# Fitting a helical minibinder to an aldolase surface

A surface that mixes nonpolar and charged groups poses a chemical problem: a binder must cover the former without stranding the latter away from water. The site considered here, on 2,4-dihydroxyhept-2-ene-1,7-dioic acid aldolase from Alphaproteobacteria, sets phenylalanines and a valine among basic side chains, glutamines and exposed backbone.

The target sequence, possibly one domain of the enzyme, is: MTRSATTTIHSTKAGSYLQQLCKHFGHKVEADFTPNSGWIKFGFGRADLSAEPDCLKMTATSDDPQALATLKQVLASHLERFAFREDLRIDWKE

The starting 70-residue minibinder is: MKKKKITRKELRELFDRIFDYIILLINKAAKAGDKEGMKALMALFQRLTKAIEEILDELFEEEEEEEEED

Co-folded model of the target and the binder:
């Protein structure tokens, strides 16, 4: 059973964060991006990202609830690491 | 800097490197079809994340008064 969770994050740096996330993981896993969309394919799940001028949307998808929880934490912690200059609110909805 | 104790940020950066390695191991286990290893590493990741937040709060609760000088 495929499960997903989505978060919408308000930031004018959304495109920059999208690129940083996809580049960071792209060194070790399959990932690709354009200026306003991207994806990261892990062996335990997948992240899909989209960026608008004021908004970053991330969707985490996995077949396993534990793997989905891990993926959500992986994405959120890395985004927080890259966004060291602002306090982002990251709330997941399933 | 030289006269100050280690900061929350410095210690968090060390833990971030550890987390990056654990994530790569989870990915490797998943791609190899090692479901038991994957689940164990995910549990490790979750438990370490919680433990590290508790440790950081404990360590820097005692030091926070000195580091809010600006």
């Amino acid at each position: 059973m495929t499960r997903s969770a989505t978060t919408t994050i308000h930031s004018t740096k959304a495109g920059s964060y999208l690129q940083q996330l996809c580049k960071h993981f792209g060194h070790k896993v399959e990932a690709d991006f354009t200026p306003n969309s991207g994806w990261i394919k892990f062996g335990f799940g997948r992240a899909d990202l989209s960026a608008e001028p004021d908004c970053l949307k991330m969707t985490a998808t996995s077949d396993d609830p534990q793997a989905l929880a891990t993926l959500k934490q992986v994405l959120a912690s890395h985004l927080e690491r890259f966004a060291f200059r602002e306090d982002l609110r990251i709330d997941w909805k399933e | 800097m030289k006269k100050k104790k280690i900061t929350r940020k410095e210690l968090r950066e060390l833990f971030d490197r550890i987390f990056d390695y654990i994530i790569l191991l989870i990915n490797k286990a998943a791609k190899a079809g090692d479901k038991e290893g994957m689940k164990a590493l995910m549990a490790l990741f979750q438990r370490l994340t919680k433990a590290i937040e508790e440790i950081l709060d404990e360590l820097f609760e005692e030091e926070e008064e000195e580091e809010e000088e600006d």

All structures and binding effects described here are computed, not measured. Each round mutates the best design so far, called the reference.

## Helix 2 and the chain ends

In round 1, the binder bearing I26V, M42Q, A43S and F45Y is predicted to engage the target far less tightly than the starting design. In that design, binder Met42 and Phe45 lie along the target helix from Gln66 to Val74, and binder Ile26 rests on target Phe44. The variant cannot be placed reliably. Added polarity on this face may be responsible, though no mutation is isolated.

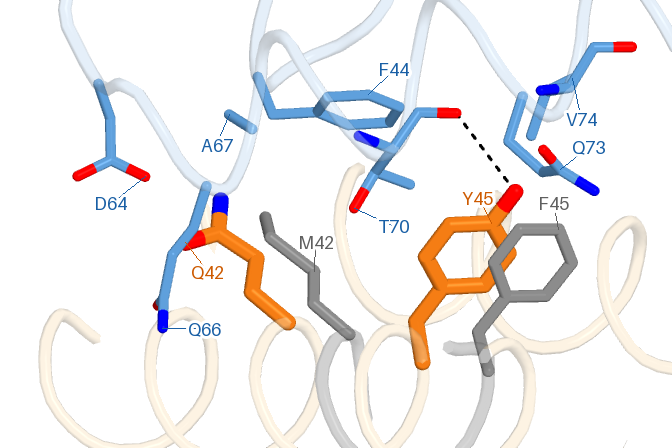
F45Y and M42Q are shown with target Gln66, Thr70 and Val74, with old side chains gray, new ones orange and target residues blue. Each close-up shows one of several predicted models, with close polar atoms joined by dashes; the text follows the consensus of the predictions, so the two can differ.

Round 2 introduces M1Q, K3N and E67K. All told, this variant is predicted to bind more strongly, and it becomes the reference. These positions lie near the binder's ends and make no lasting target contact before or after, so contacts do not explain the gain.

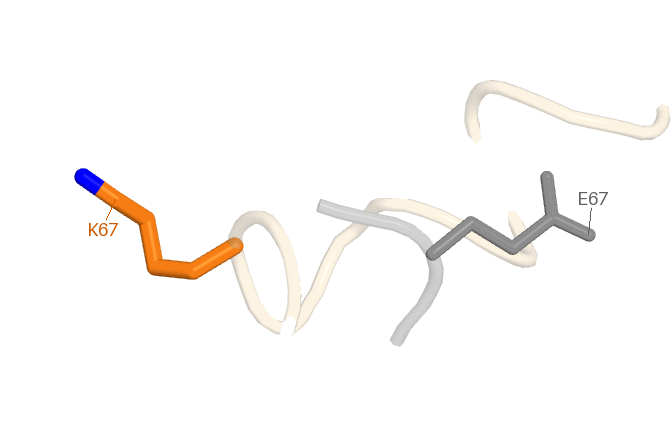
E67K is shown with the old binder laid onto the new pose and no target residue near enough to draw.

## The contact face of helix 1 and its neighbors

The D20L, L24Y, N27W and K31Y variant of round 3 is expected to bind far less avidly than the reference. Binder Asp20 ordinarily forms a salt bridge with target Arg81 and a hydrogen bond with target His78, while binder Asn27 bonds to the backbone of target Gly43. Bulky, largely nonpolar replacements probably cannot reproduce these interactions, and no dependable complex emerges.

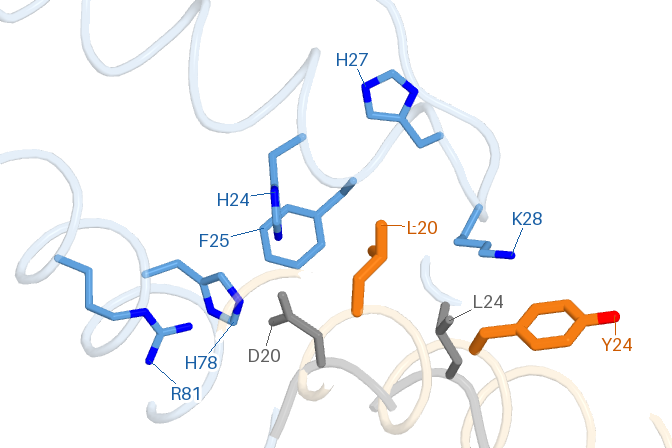
D20L and L24Y appear with target Lys28, His78 and Arg81.

Under D20G, L24Q, M38L and M42D in round 4, predicted binding is far worse, again without a trustworthy pose. Glycine removes the binder carboxylate facing target Arg81, while Asp42 puts a charge where methionine covered target Ala67 and Thr70. Either change could be costly.

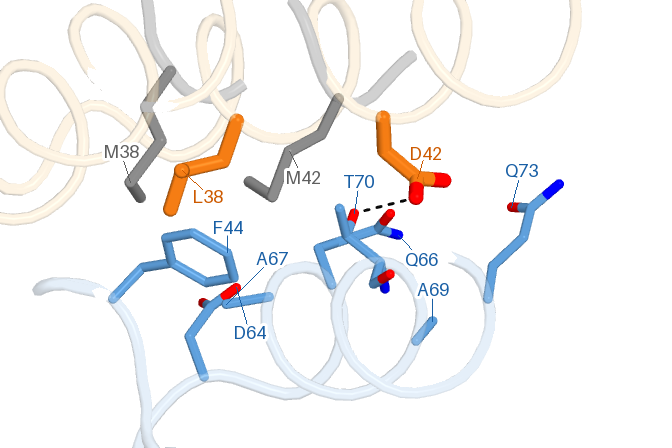
M42D and M38L appear with target Phe44, Gln66, Ala67 and Thr70.

Should round 5's I23L, K31A, M42E and A43I be adopted, the target is expected to be held far more weakly. The binder's placement becomes uncertain. Its Ile23, which touches target Val74, changes shape, and its position 42 again receives a carboxylate that is presumably expensive to remove from water.

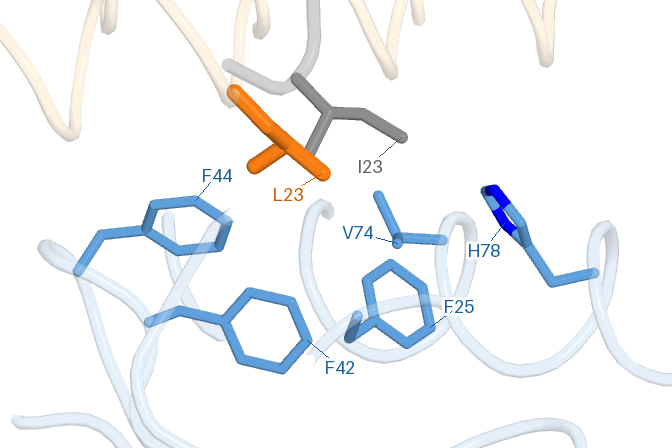
I23L is drawn with target Phe25, Phe42, Phe44 and Val74.

When introduced in round 6, D16W, D20Y and I23W impair modelled binding. Binder Trp23 reaches beyond target Val74 to residues including Phe25, Phe42 and Phe44. However, both aspartate salt bridges to target Arg81 vanish, and binder Tyr20 only grazes the nearby histidines. The extra packing and a new bridge from binder Glu13 apparently fail to compensate.

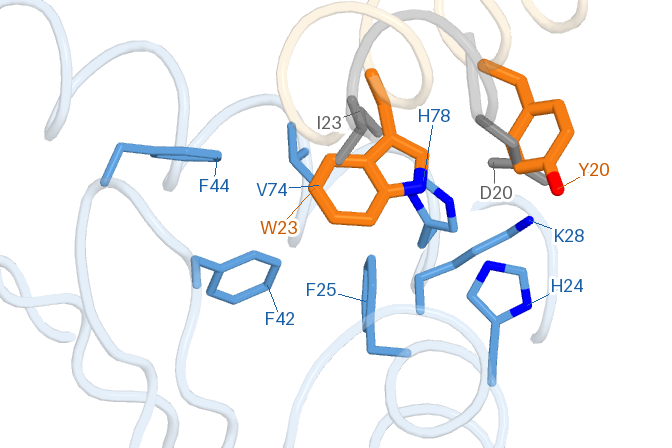
I23W and D20Y appear with target His24, Phe25, Phe42, Phe44 and His78.

In round 7, the binder bearing Y21A, L24M, N27T and E64P is predicted to engage the target less tightly than the reference. Binder Met24 keeps leucine's contact with target Lys28, but the shorter Thr27 bonds to the backbone of target Phe42 instead of Gly43. That shift may matter, although indirect effects from the noncontacting positions 21 and 64 remain possible.

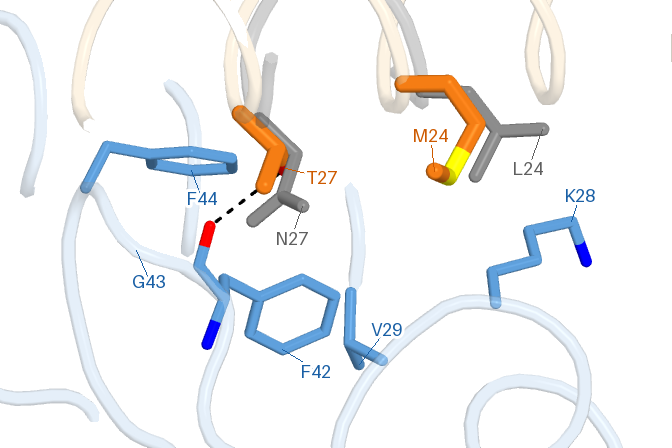
N27T and L24M are shown with target Lys28, Phe42 and Gly43.

Round 8 combines D16R, A30I and F45L. Overall, the variant is computed to bind far more weakly. Binder Arg16 brings a positive charge beside target Arg81, plausibly turning attraction into repulsion, and binder Leu45 meets target Phe44 and Thr70 instead of Gln73 and Val74. The whole binder shifts, losing its Asp20 salt bridge and its Asn27 bond to target Gly43.

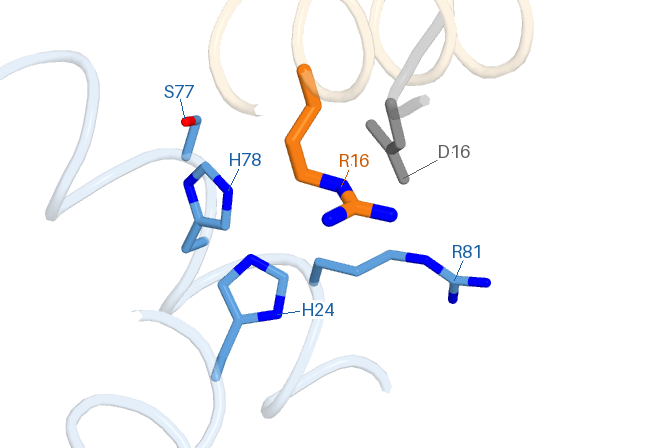
D16R is drawn with target His78 and Arg81.

The D16R, I23L, N27V and M38E variant of round 9 is expected to bind far less avidly than the reference. This time binder Arg16 pairs with target Glu80, and binder Leu23 adds contacts with target Phe25 and Phe44. Binder Val27, however, has no polar side chain to bond to target Gly43, and Glu38 puts charge near target Phe44. These costs may outweigh the gains.

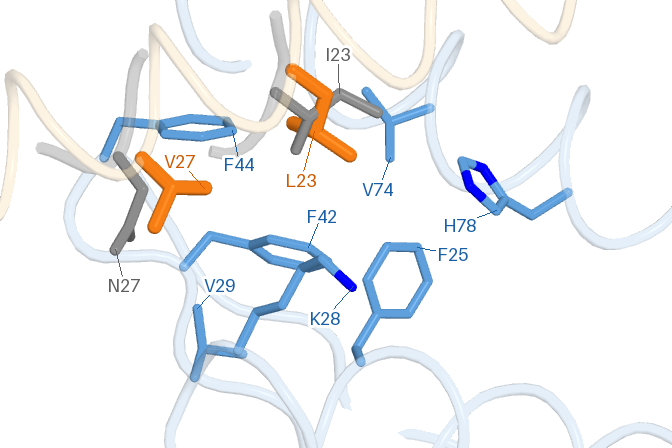
I23L and N27V appear with target Phe25, Val29, Phe44 and Val74.

Under round 10's D16Y, D20E and I23F, computed binding is far worse. Binder Phe23 reaches the target's phenylalanines, and binder Glu20 bonds to target His24 and His78. Yet positions 16 and 20 both give up their bridges to target Arg81, which pairs with binder Glu13 instead. This suggests that length matters at position 20 as well as charge.

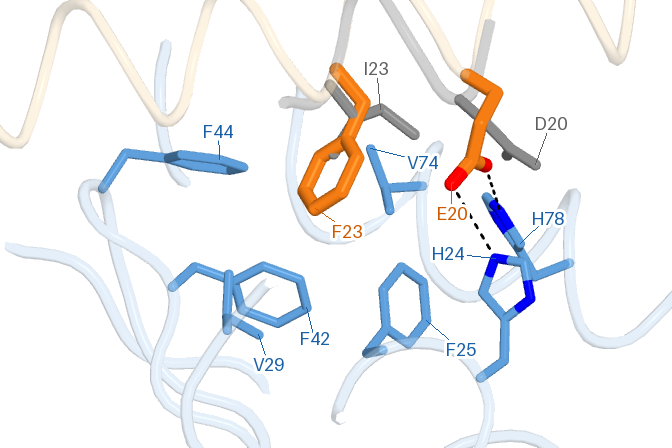
I23F and D20E are shown with target His24, Phe25, Phe42, Phe44 and His78.

## Positions facing target Arg81 and the rest of its helix

Should round 11's D16N, L24M, A43T and I52S be adopted, the target is predicted to be held more tightly, and this variant becomes the reference. Binder Thr43 forms a hydrogen bond with target Gln66, which alanine only brushed, although the bond from binder Lys39's backbone to that glutamine is lost. Binder Asn16 still lies against target Arg81 without a salt bridge, while Asp20 keeps its own. Binder Met24 and Ser52 make no persistent target contact. The new hydrogen bond may contribute, but the four mutations are not separated.

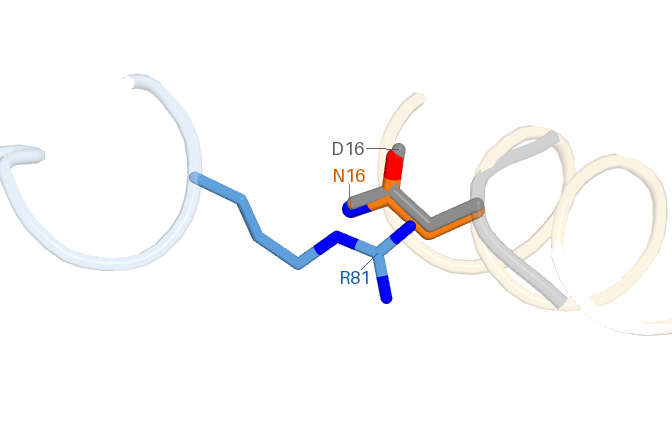
D16N is drawn with target Arg81.

When introduced in round 12, N16I, D20S, A30L and F45Y severely impair predicted binding and leave no credible pose. In the new reference, binder Asp20 bridges both Lys28 and Arg81 of the target, which neutral serine cannot do. Binder Leu30 may also crowd the target loop, and Tyr45 adds a hydroxyl to a ring that lay against target Val74.

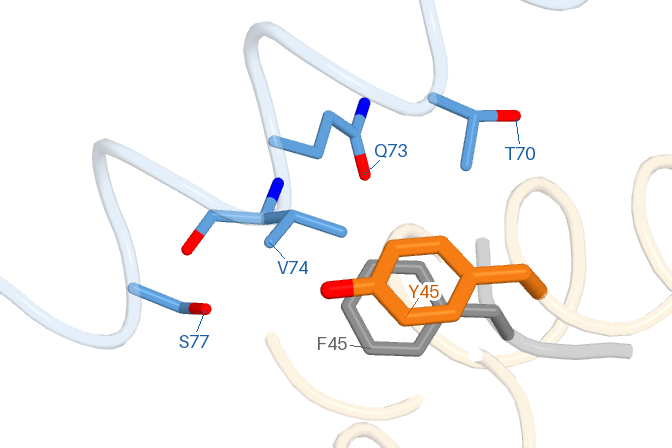
F45Y appears with target Thr70, Gln73, Val74 and Ser77.

In round 13, the binder bearing N16S, F19Y, N27T and E69R is modelled as engaging the target far less tightly than the reference. Binder Ser16 gains a hydrogen bond to target Arg81, while Tyr19 and Arg69 of the binder make no regular contact. As in round 7, binder Thr27 trades target Gly43 for Phe42, a suggestive repetition that does not explain the larger loss here.

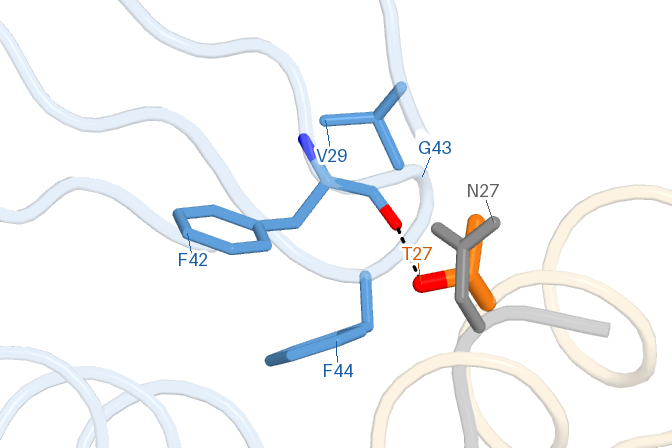
N27T is shown with target Val29, Phe42 and Gly43.

## Around target Phe44 and Gln66

Round 14 brings I26N, K39S and T49S. Taken together, they give a variant predicted to bind far more weakly, with no well-defined placement. Binder Lys39 and Thr49 only skim the target in the reference, so the likeliest cause is the replacement of Ile26, a nonpolar partner for target Phe44, by an amide.

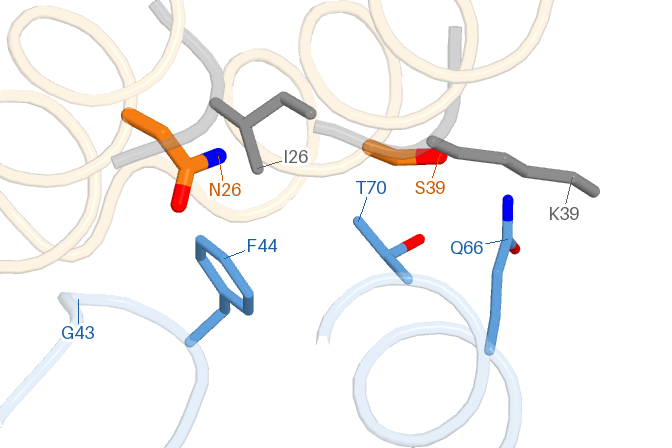
I26N and K39S appear with target Phe44 and Gln66.

The A30Y, M38F, K39R and E66N variant of round 15 is expected to bind far less avidly than the reference. Binder Tyr30 keeps alanine's contacts with target Gly43 and Phe44, and binder Phe38 also settles against that phenylalanine. Binder Arg39 bonds to target Asp64 and Gln66. These contacts do not account for the loss, though two new rings may crowd the loop.

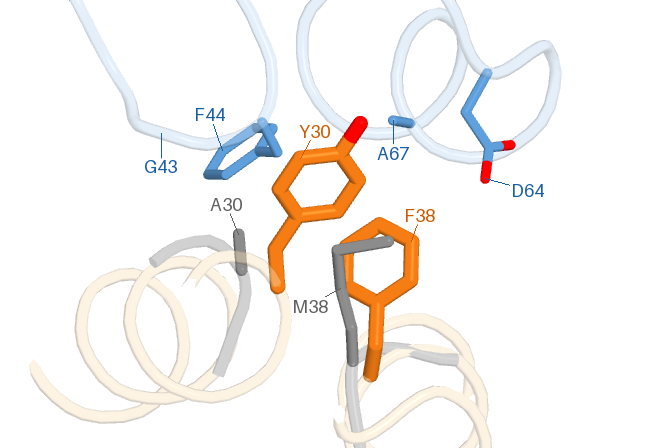
A30Y and M38F are drawn with target Gly43 and Phe44.

Under T43Y, F45V and E66N in round 16, modelled binding is far worse. Binder Tyr43 loses the hydrogen bond to target Gln66, and the small Val45 retains target Thr70 but leaves Gln73 and Val74. Binder Asp20 also loses its bridge to target Arg81, suggesting that changes on helix 2 can unsettle helix 1.

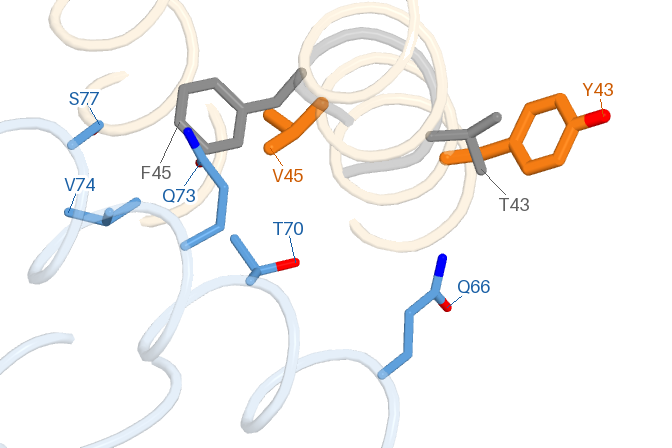
F45V and T43Y appear with target Gln66, Thr70, Gln73 and Val74.

Should round 17's N3H, K39R, T43S and E61P be adopted, the target is expected to be held about equally tightly, so the reference stays. Binder Arg39 gains a salt bridge with target Asp64 and hydrogen bonds with target Gln66, while binder Ser43 loses threonine's bond to that glutamine. The effects may cancel, or each may be small.

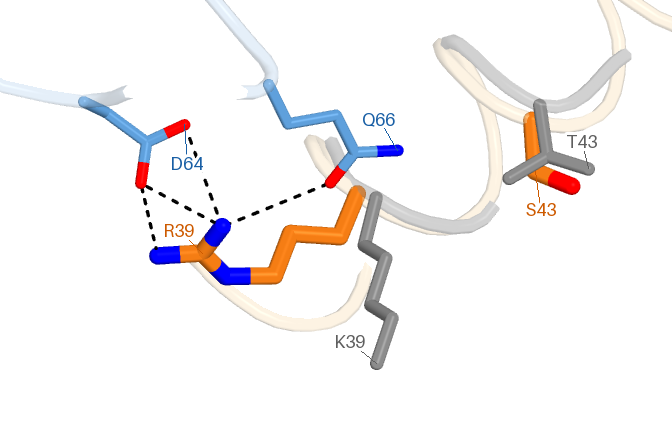
K39R and T43S are shown with target Asp64 and Gln66.

When introduced in round 18, D20Q, I26F, M42G and F45P greatly impair predicted binding, and no reliable complex results. The binder loses the charge facing target Lys28 and Arg81, along with the large side chains flanking target Thr70. Glycine and proline may also destabilize helix 2 itself.

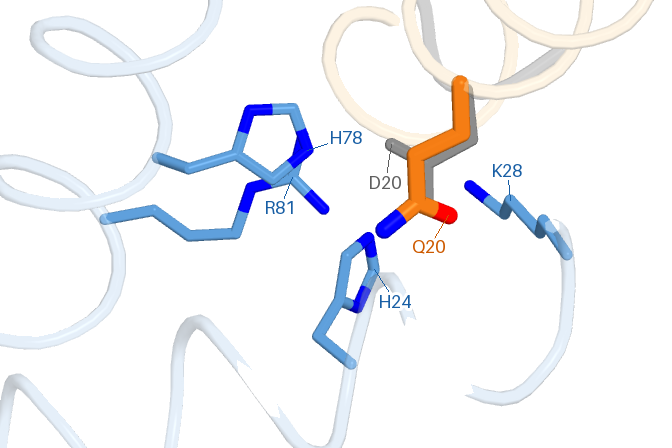
D20Q appears with target Lys28, His78 and Arg81, with the variant laid onto the earlier design's pose.

## The assembled interface

The best design overall comes from round 11. It carries M1Q, K3N, D16N, L24M, A43T, I52S and E67K, and is predicted to bind better than the starting design, through a confidently modelled interface.

Its sequence is: QKNKKITRKELRELFNRIFDYIIMLINKAAKAGDKEGMKALMTLFQRLTKASEEILDELFEEEEEEKEED

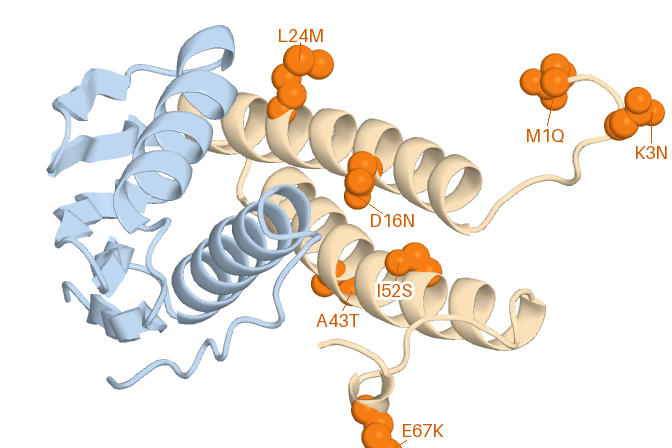
The final complex shows the target in pale blue and the binder in pale orange, with side chains that differ from the start as orange spheres.

Because every round combines mutations, preferences at single positions are inferences. On binder helix 1, the predictions favor the short carboxylate of Asp20 among target Lys28, His78 and Arg81, and the amide of Asn27 against the backbone of target Gly43. They favor aliphatic Ile23 and Ile26 against target Val74 and Phe44, respectively, and a small Ala30 beside the loop. Binder position 16 can do without its charge when it is asparagine.

On binder helix 2, the predictions favor nonpolar Met42 and Phe45 along the target helix, with Thr43 as a possible aid at target Gln66. They disfavor polar or acidic residues at binder position 42, smaller or hydroxylated ones at 45, arginine at 16, bulk at 30, and extra packing gained at the expense of the bonds made by Asp20 and Asn27.